# Editing a minibinder against a DUF6883 domain

The target is a DUF6883 domain-containing protein from Betaproteobacteria.

Target sequence: MAAEMLPGVECAQVERRKVLDYLLATAHPDGGPKARFFLARGARADAWETFANILIEHARRNPVVGVRDDPQGRARLFQIDCRVPMPDDSAPCIRTVWELRKGAACPRLVTAYPAV

Starting binder: GFEEFLKKFRELLEKVKGKSPEEAKEIKREFLKNKENNDIVVDLALSDEGHDGEEFEEALKVIMEVLNVSREEAKEILYEIGDLALEVYFERR

Predicted structure:
Amino acid sequence: MAAEMLPGVECAQVERRKVLDYLLATAHPDGGPKARFFLARGARADAWETFANILIEHARRNPVVGVRDDPQGRARLFQIDCRVPMPDDSAPCIRTVWELRKGAACPRLVTAYPAV
Amino acid sequence: GFEEFLKKFRELLEKVKGKSPEEAKEIKREFLKNKENNDIVVDLALSDEGHDGEEFEEALKVIMEVLNVSREEAKEILYEIGDLALEVYFERR
């Protein structure tokens, strides 16, 4: 299989709510291990757009390594691994997953978390 | 279907209640190796969170009841289980 890049990555979207209410959220005492991971590497809720751009850059730098089709054909999910520079100058291996809905031009971020 | 899933989902939450994060993760992973459970969780976590997610709200209510957490905490928990479902799915290729 040839290496593939995320279709539509040039207009990839990361919603503010996805970052603030999920990826960097630490509401639950036992929850938020991914938030702690990203925050420890310099992601900041008051600079959520910088973090969003890092996730988009992750998708621009790295190939698609997995695809999951909606059984009803309404969307495709794309798994992208691995490394992206973080504000603390680390380059952790993370996974981003993006959704491209049927008929849409631009994929939308579903989630991001440490890989492995 | 969904009602059967909810019964199993409640059982899962009861099993993980009070467990360490590591123990809870392994129990959740086993639950998510079942393809039907995995598909339903991903749909719940990835559906448009708009205005008409009755199944989403039912799942949140179960989480709130079993784990004694707020709605916002229940949403975080559901999304984390969705992430784990994707992890399990893609590990199997």
């Amino acid at each position: 299989m040839a290496a593939e890049m995320l279709p539509g990555v040039e207009c990839a979207q990361v919603e503010r709510r996805k970052v603030l209410d999920y990826l960097l959220a630490t509401a639950h005492p036992d929850g938020g291990p991914k938030a702690r991971f990203f925050l420890a590497r310099g992601a900041r809720a008051d600079a959520w757009e910088t973090f969003a751009n890092i996730l988009i850059e992750h998708a621009r730098r790295n190939p698609v390594v997995g695809v999951r089709d909606d059984p009803q054909g309404r969307a495709r999910l794309f798994q992208i691994d691995c490394r992206v520079p973080m504000p603390d100058d680390s380059a952790p291996c993370i996974r981003t997953v993006w959704e491209l809905r049927k008929g849409a031009a631009c994929p939308r971020l579903v989630t991001a978390y440490p890989a492995v | 279907g969904f009602e059967e899933f909810l019964k199993k989902f409640r059982e899962l939450l009861e099993k993980v209640k009070g467990k360490s994060p590591e123990e809870a993760k392994e129990i959740k992973r086993e639950f998510l190796k079942n393809k039907e459970n995995n598909d339903i969780v991903v749909d719940l976590a990835l559906s448009d969170e708009g205005h008409d997610g009755e199944e989403f709200e039912e799942a949140l209510k179960v989480i709130m009841e079993v784990l004694n957490v707020s709605r916002e905490e229940a949403k975080e928990i559901l999304y984390e289980i969705g992430d784990l479902a994707l992890e399990v799915y893609f590990e199997r290729r």

All structures and outcomes here come from computation, not from experiment.

## Helix 3 and helix 5

Round 1 tries Asp39→Ile in the binder's helix 3, where the aspartate forms a salt bridge with the target's Arg68. Under this edit, predicted affinity barely moves. The isoleucine rests against the target's Pro71, so a nonpolar contact probably offsets the lost ion pair. The starting design remains the running best.

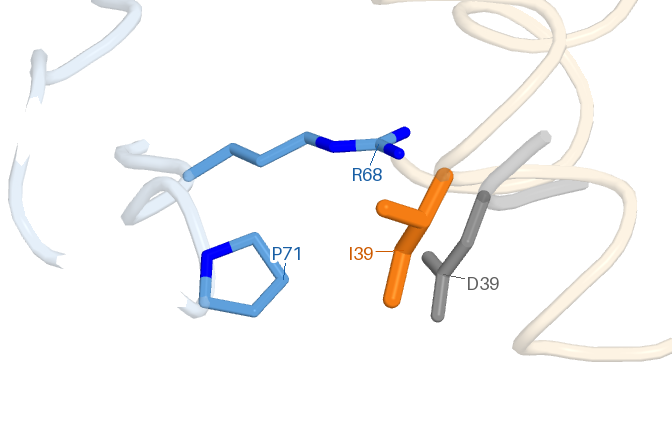
Asp39→Ile beside the target's Arg68 and Pro71, with the old side chain gray, the new one orange and target residues blue. Here and below, any dashes link polar atoms that lie close in one sampled model; the text goes by what most predictions agree on, which may be fewer bonds.

Round 2 makes Leu46→Asp + Phe90→Val. Leu46, in helix 3, touches the target's Val110, while Phe90, in helix 5, lies across the target's strand residues Gly66, Val67, Arg68 and Gln79. In terms of predicted binding, this is a long step backward. No reliable docking emerges. Putting a charge against valine and removing a broad ring could each be costly.

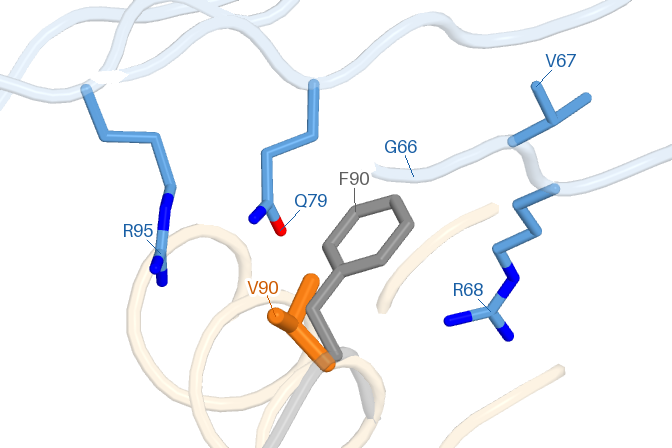
Phe90→Val, overlaid on the earlier pose, with the target's Gly66, Val67, Arg68 and Gln79.

Round 3 is Asp83→Trp, in helix 5. The aspartate hydrogen-bonds to the target's Tyr22 and Thr111, pairs with its Lys34 and touches its Tyr113. Owing to this edit, the modelled complex weakens sharply, and the binder's placement becomes uncertain. A bulky indole presumably cannot replace a small carboxylate among these hydrogen-bond donors.

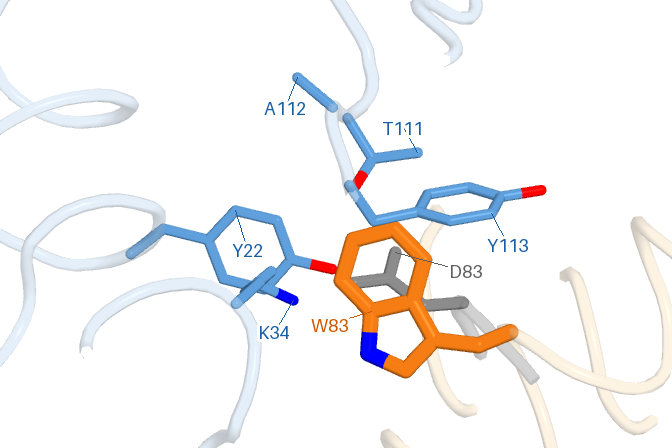
Asp83→Trp with the target's Tyr22, Lys34, Thr111 and Tyr113.

Round 4 combines Asp83→Glu + Leu86→Pro, altering that same aspartate and a helix 5 leucine that contacts the target's Val97. The pair leaves a weaker predicted binder, without a dependable pose. Proline may distort the helix, and glutamate may overreach its partners, but the effects cannot be separated.

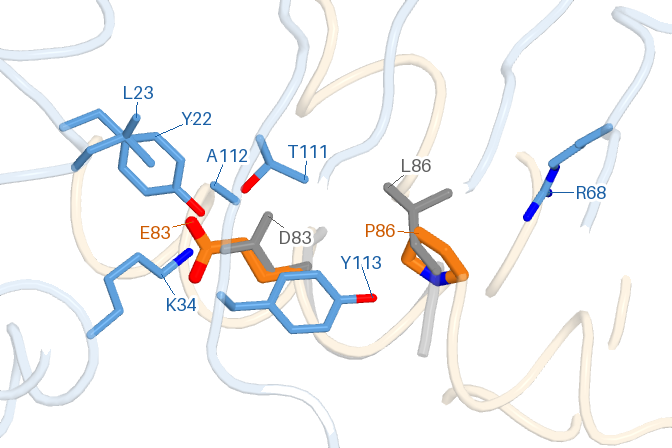
Asp83→Glu + Leu86→Pro, overlaid on the earlier pose, near the target's Tyr22, Lys34, Thr111 and Tyr113.

Round 5 tests Leu46→Met + Phe90→Leu, at the contacts with the target's Val110 and its strand around Val67. Under these edits, predicted affinity falls, and the docking is again unresolved. Both replacements are hydrophobic, so shape probably matters at one or both sites.

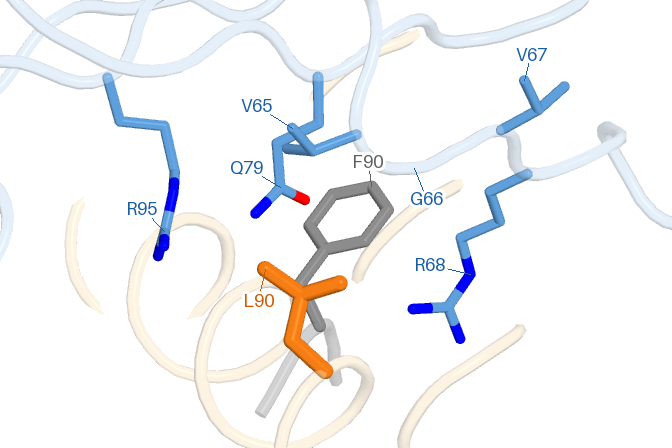
Phe90→Leu near the target's Gly66, Val67, Arg68 and Gln79.

## The face toward the target's strands

Round 6 brings Lys28→Ala + Glu87→Met. Lys28, in helix 2, has no lasting target contact, and Glu87, in helix 5, only grazes the target's Arg95 and Tyr113. In terms of predicted binding, the pair improves on the running best and is carried forward. Met87 settles against Tyr113, and the binder's Glu80 now touches the target's Tyr22, while Ala28 makes no steady contact. Methionine against an aromatic ring is a plausible source of the gain, though neither edit is tested alone.

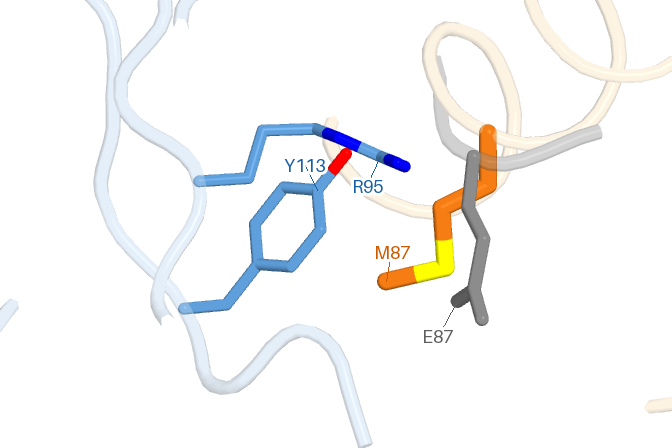
Glu87→Met beside the target's Arg95 and Tyr113.

Round 7 applies Phe90→Leu alone to the new running best, whose ring still covers the target's Gly66–Arg68 stretch. Owing to this edit, the computed complex weakens greatly and has no well-defined arrangement. Glycine leaves the strand's backbone exposed, and a flat ring probably covers it better than a branched side chain.

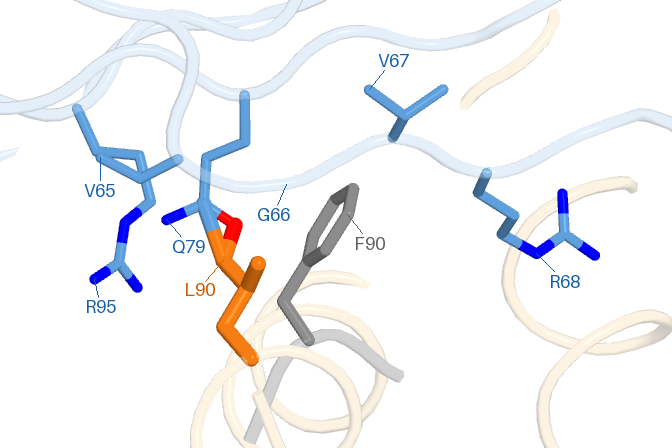
Phe90→Leu with the target's Gly66, Val67, Arg68 and Gln79.

Round 8 repeats Asp83→Trp in this background, where the aspartate still engages the target's Tyr22, Lys34, Thr111 and Tyr113. It leaves a far weaker predicted binder, with no trustworthy placement. The nearby Met87 apparently cannot make up for the lost polar bonds.

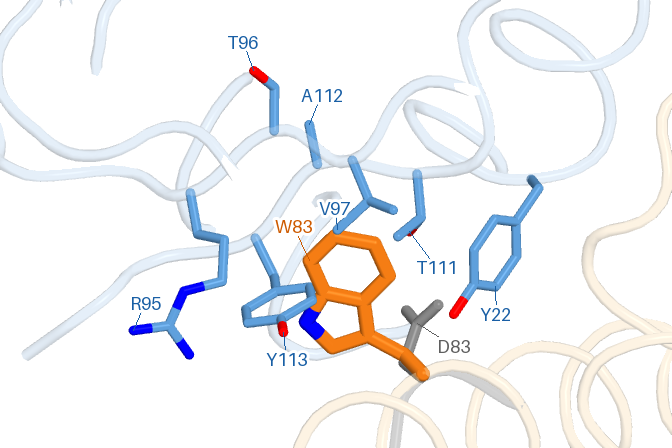
Asp83→Trp, overlaid on the earlier pose, near the target's Tyr22, Thr111 and Tyr113.

## The target's loops

Round 9 is Glu73→Asn, at a helix 5 residue that leans on the target's His28. Under this edit, predicted affinity is essentially unchanged, and the edit is not kept. Asn73 finds no steady partner, the binder's Asp83 loses touch with the target's Tyr113, and the binder's Glu72 nears the like-charged target Asp21. The His28 contact seems to contribute little.

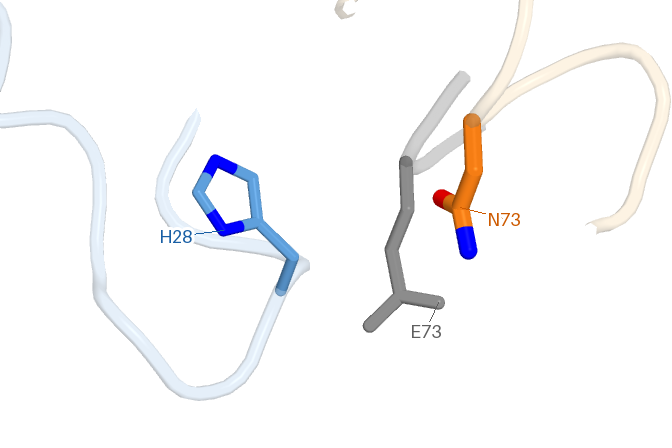
Glu73→Asn beside the target's His28.

Round 10 tries Asp43→Leu in helix 3. The aspartate sits near the target's Asp70, a like charge, but also forms a salt bridge with its Arg74. In terms of predicted binding, this is a step backward. Leucine hardly reaches either residue, suggesting that the salt bridge is worth more than relief from the repulsion.

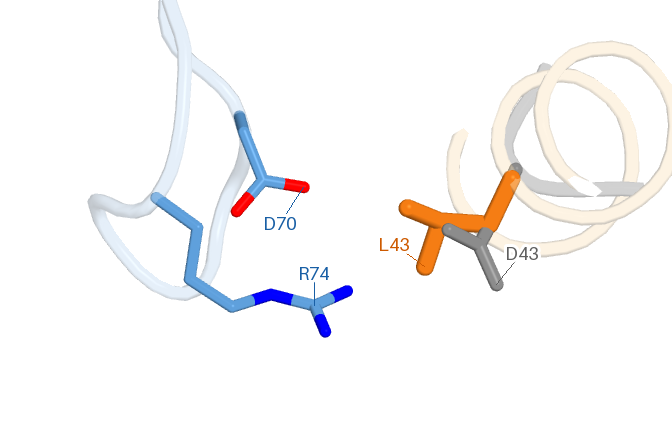
Asp43→Leu with the target's Asp70 and Arg74.

## The binder's acidic and aromatic contacts

Round 11 pairs Asp48→Glu + Asp83→Gly. Asp48, in a binder loop, forms salt bridges with the target's Arg17 and Arg108, close to its Glu15; Asp83 binds the target's Tyr22, Lys34 and Thr111. Owing to these edits, the modelled complex weakens severely, and its geometry becomes unreliable. Glycine removes the carboxylate and tends to loosen helices, which could be explanation enough, but Glu48 may share the blame.

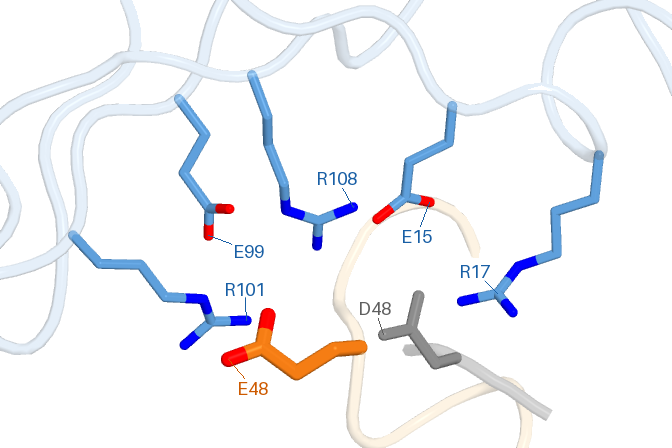
Asp48→Glu, overlaid on the earlier pose, near the target's Glu15, Arg17 and Arg108.

Round 12 makes Glu72→Tyr + Phe90→His, changing a helix 5 residue with no regular target partner and the ring over the target's Gly66–Arg68. The pair leaves a much weaker predicted binder that cannot be placed with confidence. Histidine is flat but smaller and more polar than phenylalanine, making it the likelier cause, although Tyr72 is never tested separately.

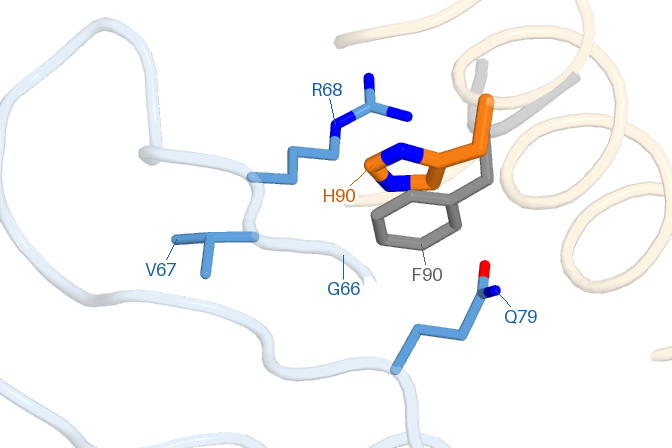
Phe90→His, overlaid on the earlier pose, with the target's Gly66, Val67, Arg68 and Gln79.

Round 13 is Phe90→Tyr, adding just a hydroxyl to the ring that meets the target's Gly66–Arg68 and Gln79. Under this edit, predicted affinity drops steeply, and no convincing pose remains. The hydroxyl may lack room or a bonding partner. With valine, leucine and histidine, this points to a site that closely fits phenylalanine.

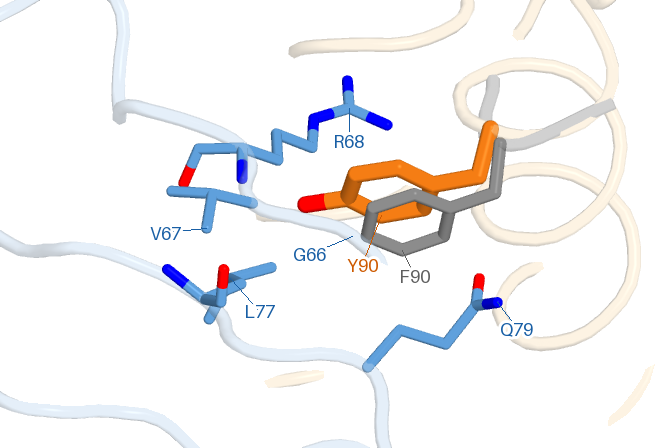
Phe90→Tyr, overlaid on the earlier pose, with the target's Gly66, Val67, Arg68, Leu77 and Gln79.

## Around the target's Tyr22 and Lys34

Round 14 tests Glu80→Leu in helix 5, where the glutamate touches the target's Tyr22 and shares a backbone hydrogen bond with it. In terms of predicted binding, the edit falls behind the running best. Leucine still contacts Tyr22, but the hydrogen bond disappears, as does the contact between the binder's Asp83 and the target's Tyr113. The helix may sit less snugly.

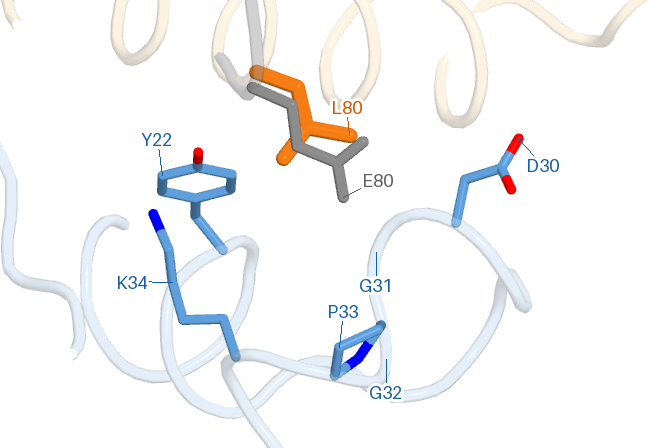
Glu80→Leu near the target's Tyr22, Pro33 and Lys34.

Round 15 is Asp83→Leu, replacing the partner of the target's Tyr22, Lys34 and Thr111. Owing to this edit, the computed complex weakens drastically, with no settled docking. Leucine resembles aspartate in shape, so the missing charge and hydrogen bonds probably matter, beyond the bulk tryptophan introduces.

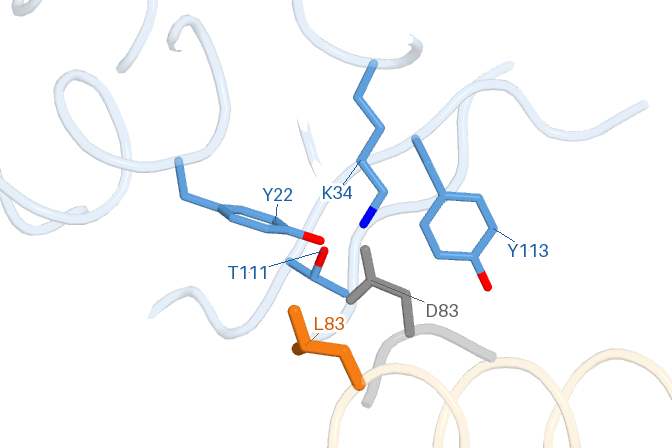
Asp83→Leu with the target's Tyr22, Lys34, Thr111 and Tyr113.

Round 16 tries Tyr79→Ser. This helix 5 tyrosine lies against the target's Tyr22 and has a backbone hydrogen bond with it. The edit leaves a far stronger predicted binder and joins the running best. Ser79 still touches Tyr22, now hydrogen-bonds to the target's Lys34, and the pose shifts.

The binder's Asn38, Asp39 and Val42 release the target's Arg68. Instead, Val42 meets the target's Pro71, the binder's Asp43 hydrogen-bonds to the target's Gln72, and the binder's Glu80 reaches the target's Pro33. The large ring may have been keeping the binder from a better seat.

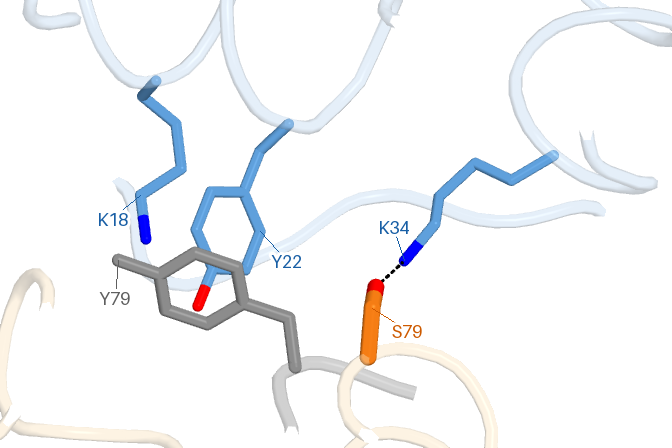
Tyr79→Ser with the target's Lys18, Tyr22 and Lys34.

## The loops at His28 and Pro71 of the target

Round 17 combines Ala45→Gly + Glu76→Asp. Ala45, in helix 3, just brushes the target's Val110; Glu76, in helix 5, touches the target's Thr26 and Ala27 and hydrogen-bonds to the Ala27 backbone. Under these edits, predicted affinity falls a long way. Gly45 has no steady contact, and Asp76 hydrogen-bonds to the target's His28 instead. The pose moves, with helix 3 returning to the target's Arg68 and giving up contacts to its Pro71 and Gln72. Aspartate's shorter reach, glycine's flexibility or both may undo the previous round's seating.

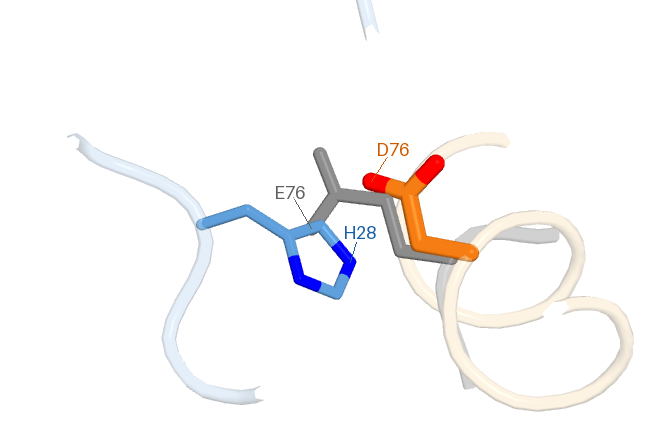
Glu76→Asp beside the target's His28, with the old binder overlaid on the new pose.

Round 18 is Asp43→Glu. In the running best, this aspartate touches the target's Pro71 and hydrogen-bonds to its Gln72, near Asp70, but no longer pairs with Arg74. In terms of predicted binding, the edit is an improvement and is kept. Glu43 bonds to the Gln72 backbone and restores the Arg74 salt bridge, though Asp70 remains close. Elsewhere, the binder's Lys75 gains contact with the target's Tyr22, and its Phe90 loses the target's Phe78. The extra methylene probably supplies the needed reach, consistent with leucine's loss here.

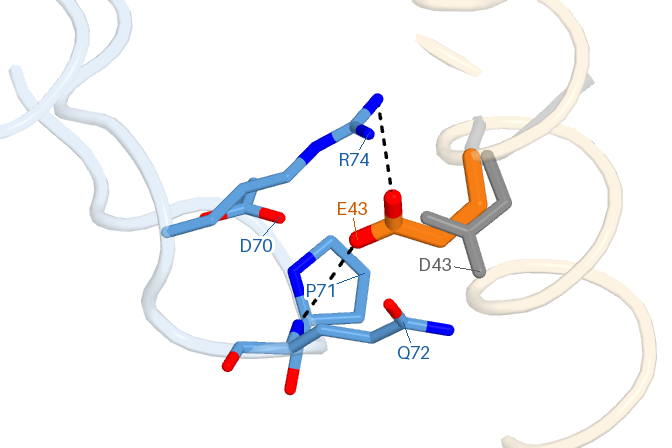
Asp43→Glu with the target's Asp70, Pro71, Gln72 and Arg74.

## What this target wants

The overall best carries Lys28→Ala + Asp43→Glu + Tyr79→Ser + Glu87→Met. It has a confidently modelled interface and is predicted to bind far better than the start.

Final binder: GFEEFLKKFRELLEKVKGKSPEEAKEIAREFLKNKENNDIVVELALSDEGHDGEEFEEALKVIMEVLNVSREEAKEILSEIGDLALMVYFERR

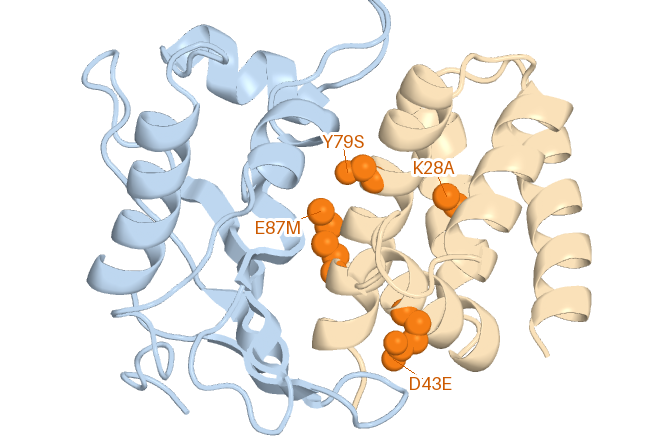
The final complex, with the target pale blue, the binder pale orange and side chains changed from the start as orange spheres.

The predictions favor two anchors on binder helix 5: Asp83, a short carboxylate for the target's Lys34 and Thr111, and Phe90, a flat nonpolar ring over the target's Gly66–Arg68. They also favor small, polar Ser79 beside the target's Lys34, Glu80 near its Pro33, and a long acid at binder position 43 to reach its Arg74. Met87 against the target's Tyr113, Glu76 against its Ala27 backbone, and the binder's Leu46 and Leu86 look worth keeping, though that evidence comes only from paired edits. Binder positions 39 and 73 appear tolerant, at least before the pose shifts.

The predictions argue against hydrophobic replacements for the binder's acids at 43, 80 and 83, a bulky ring at 79, and even close relatives of phenylalanine at 90. More tentatively, they disfavor glycine or proline in the contacting helices.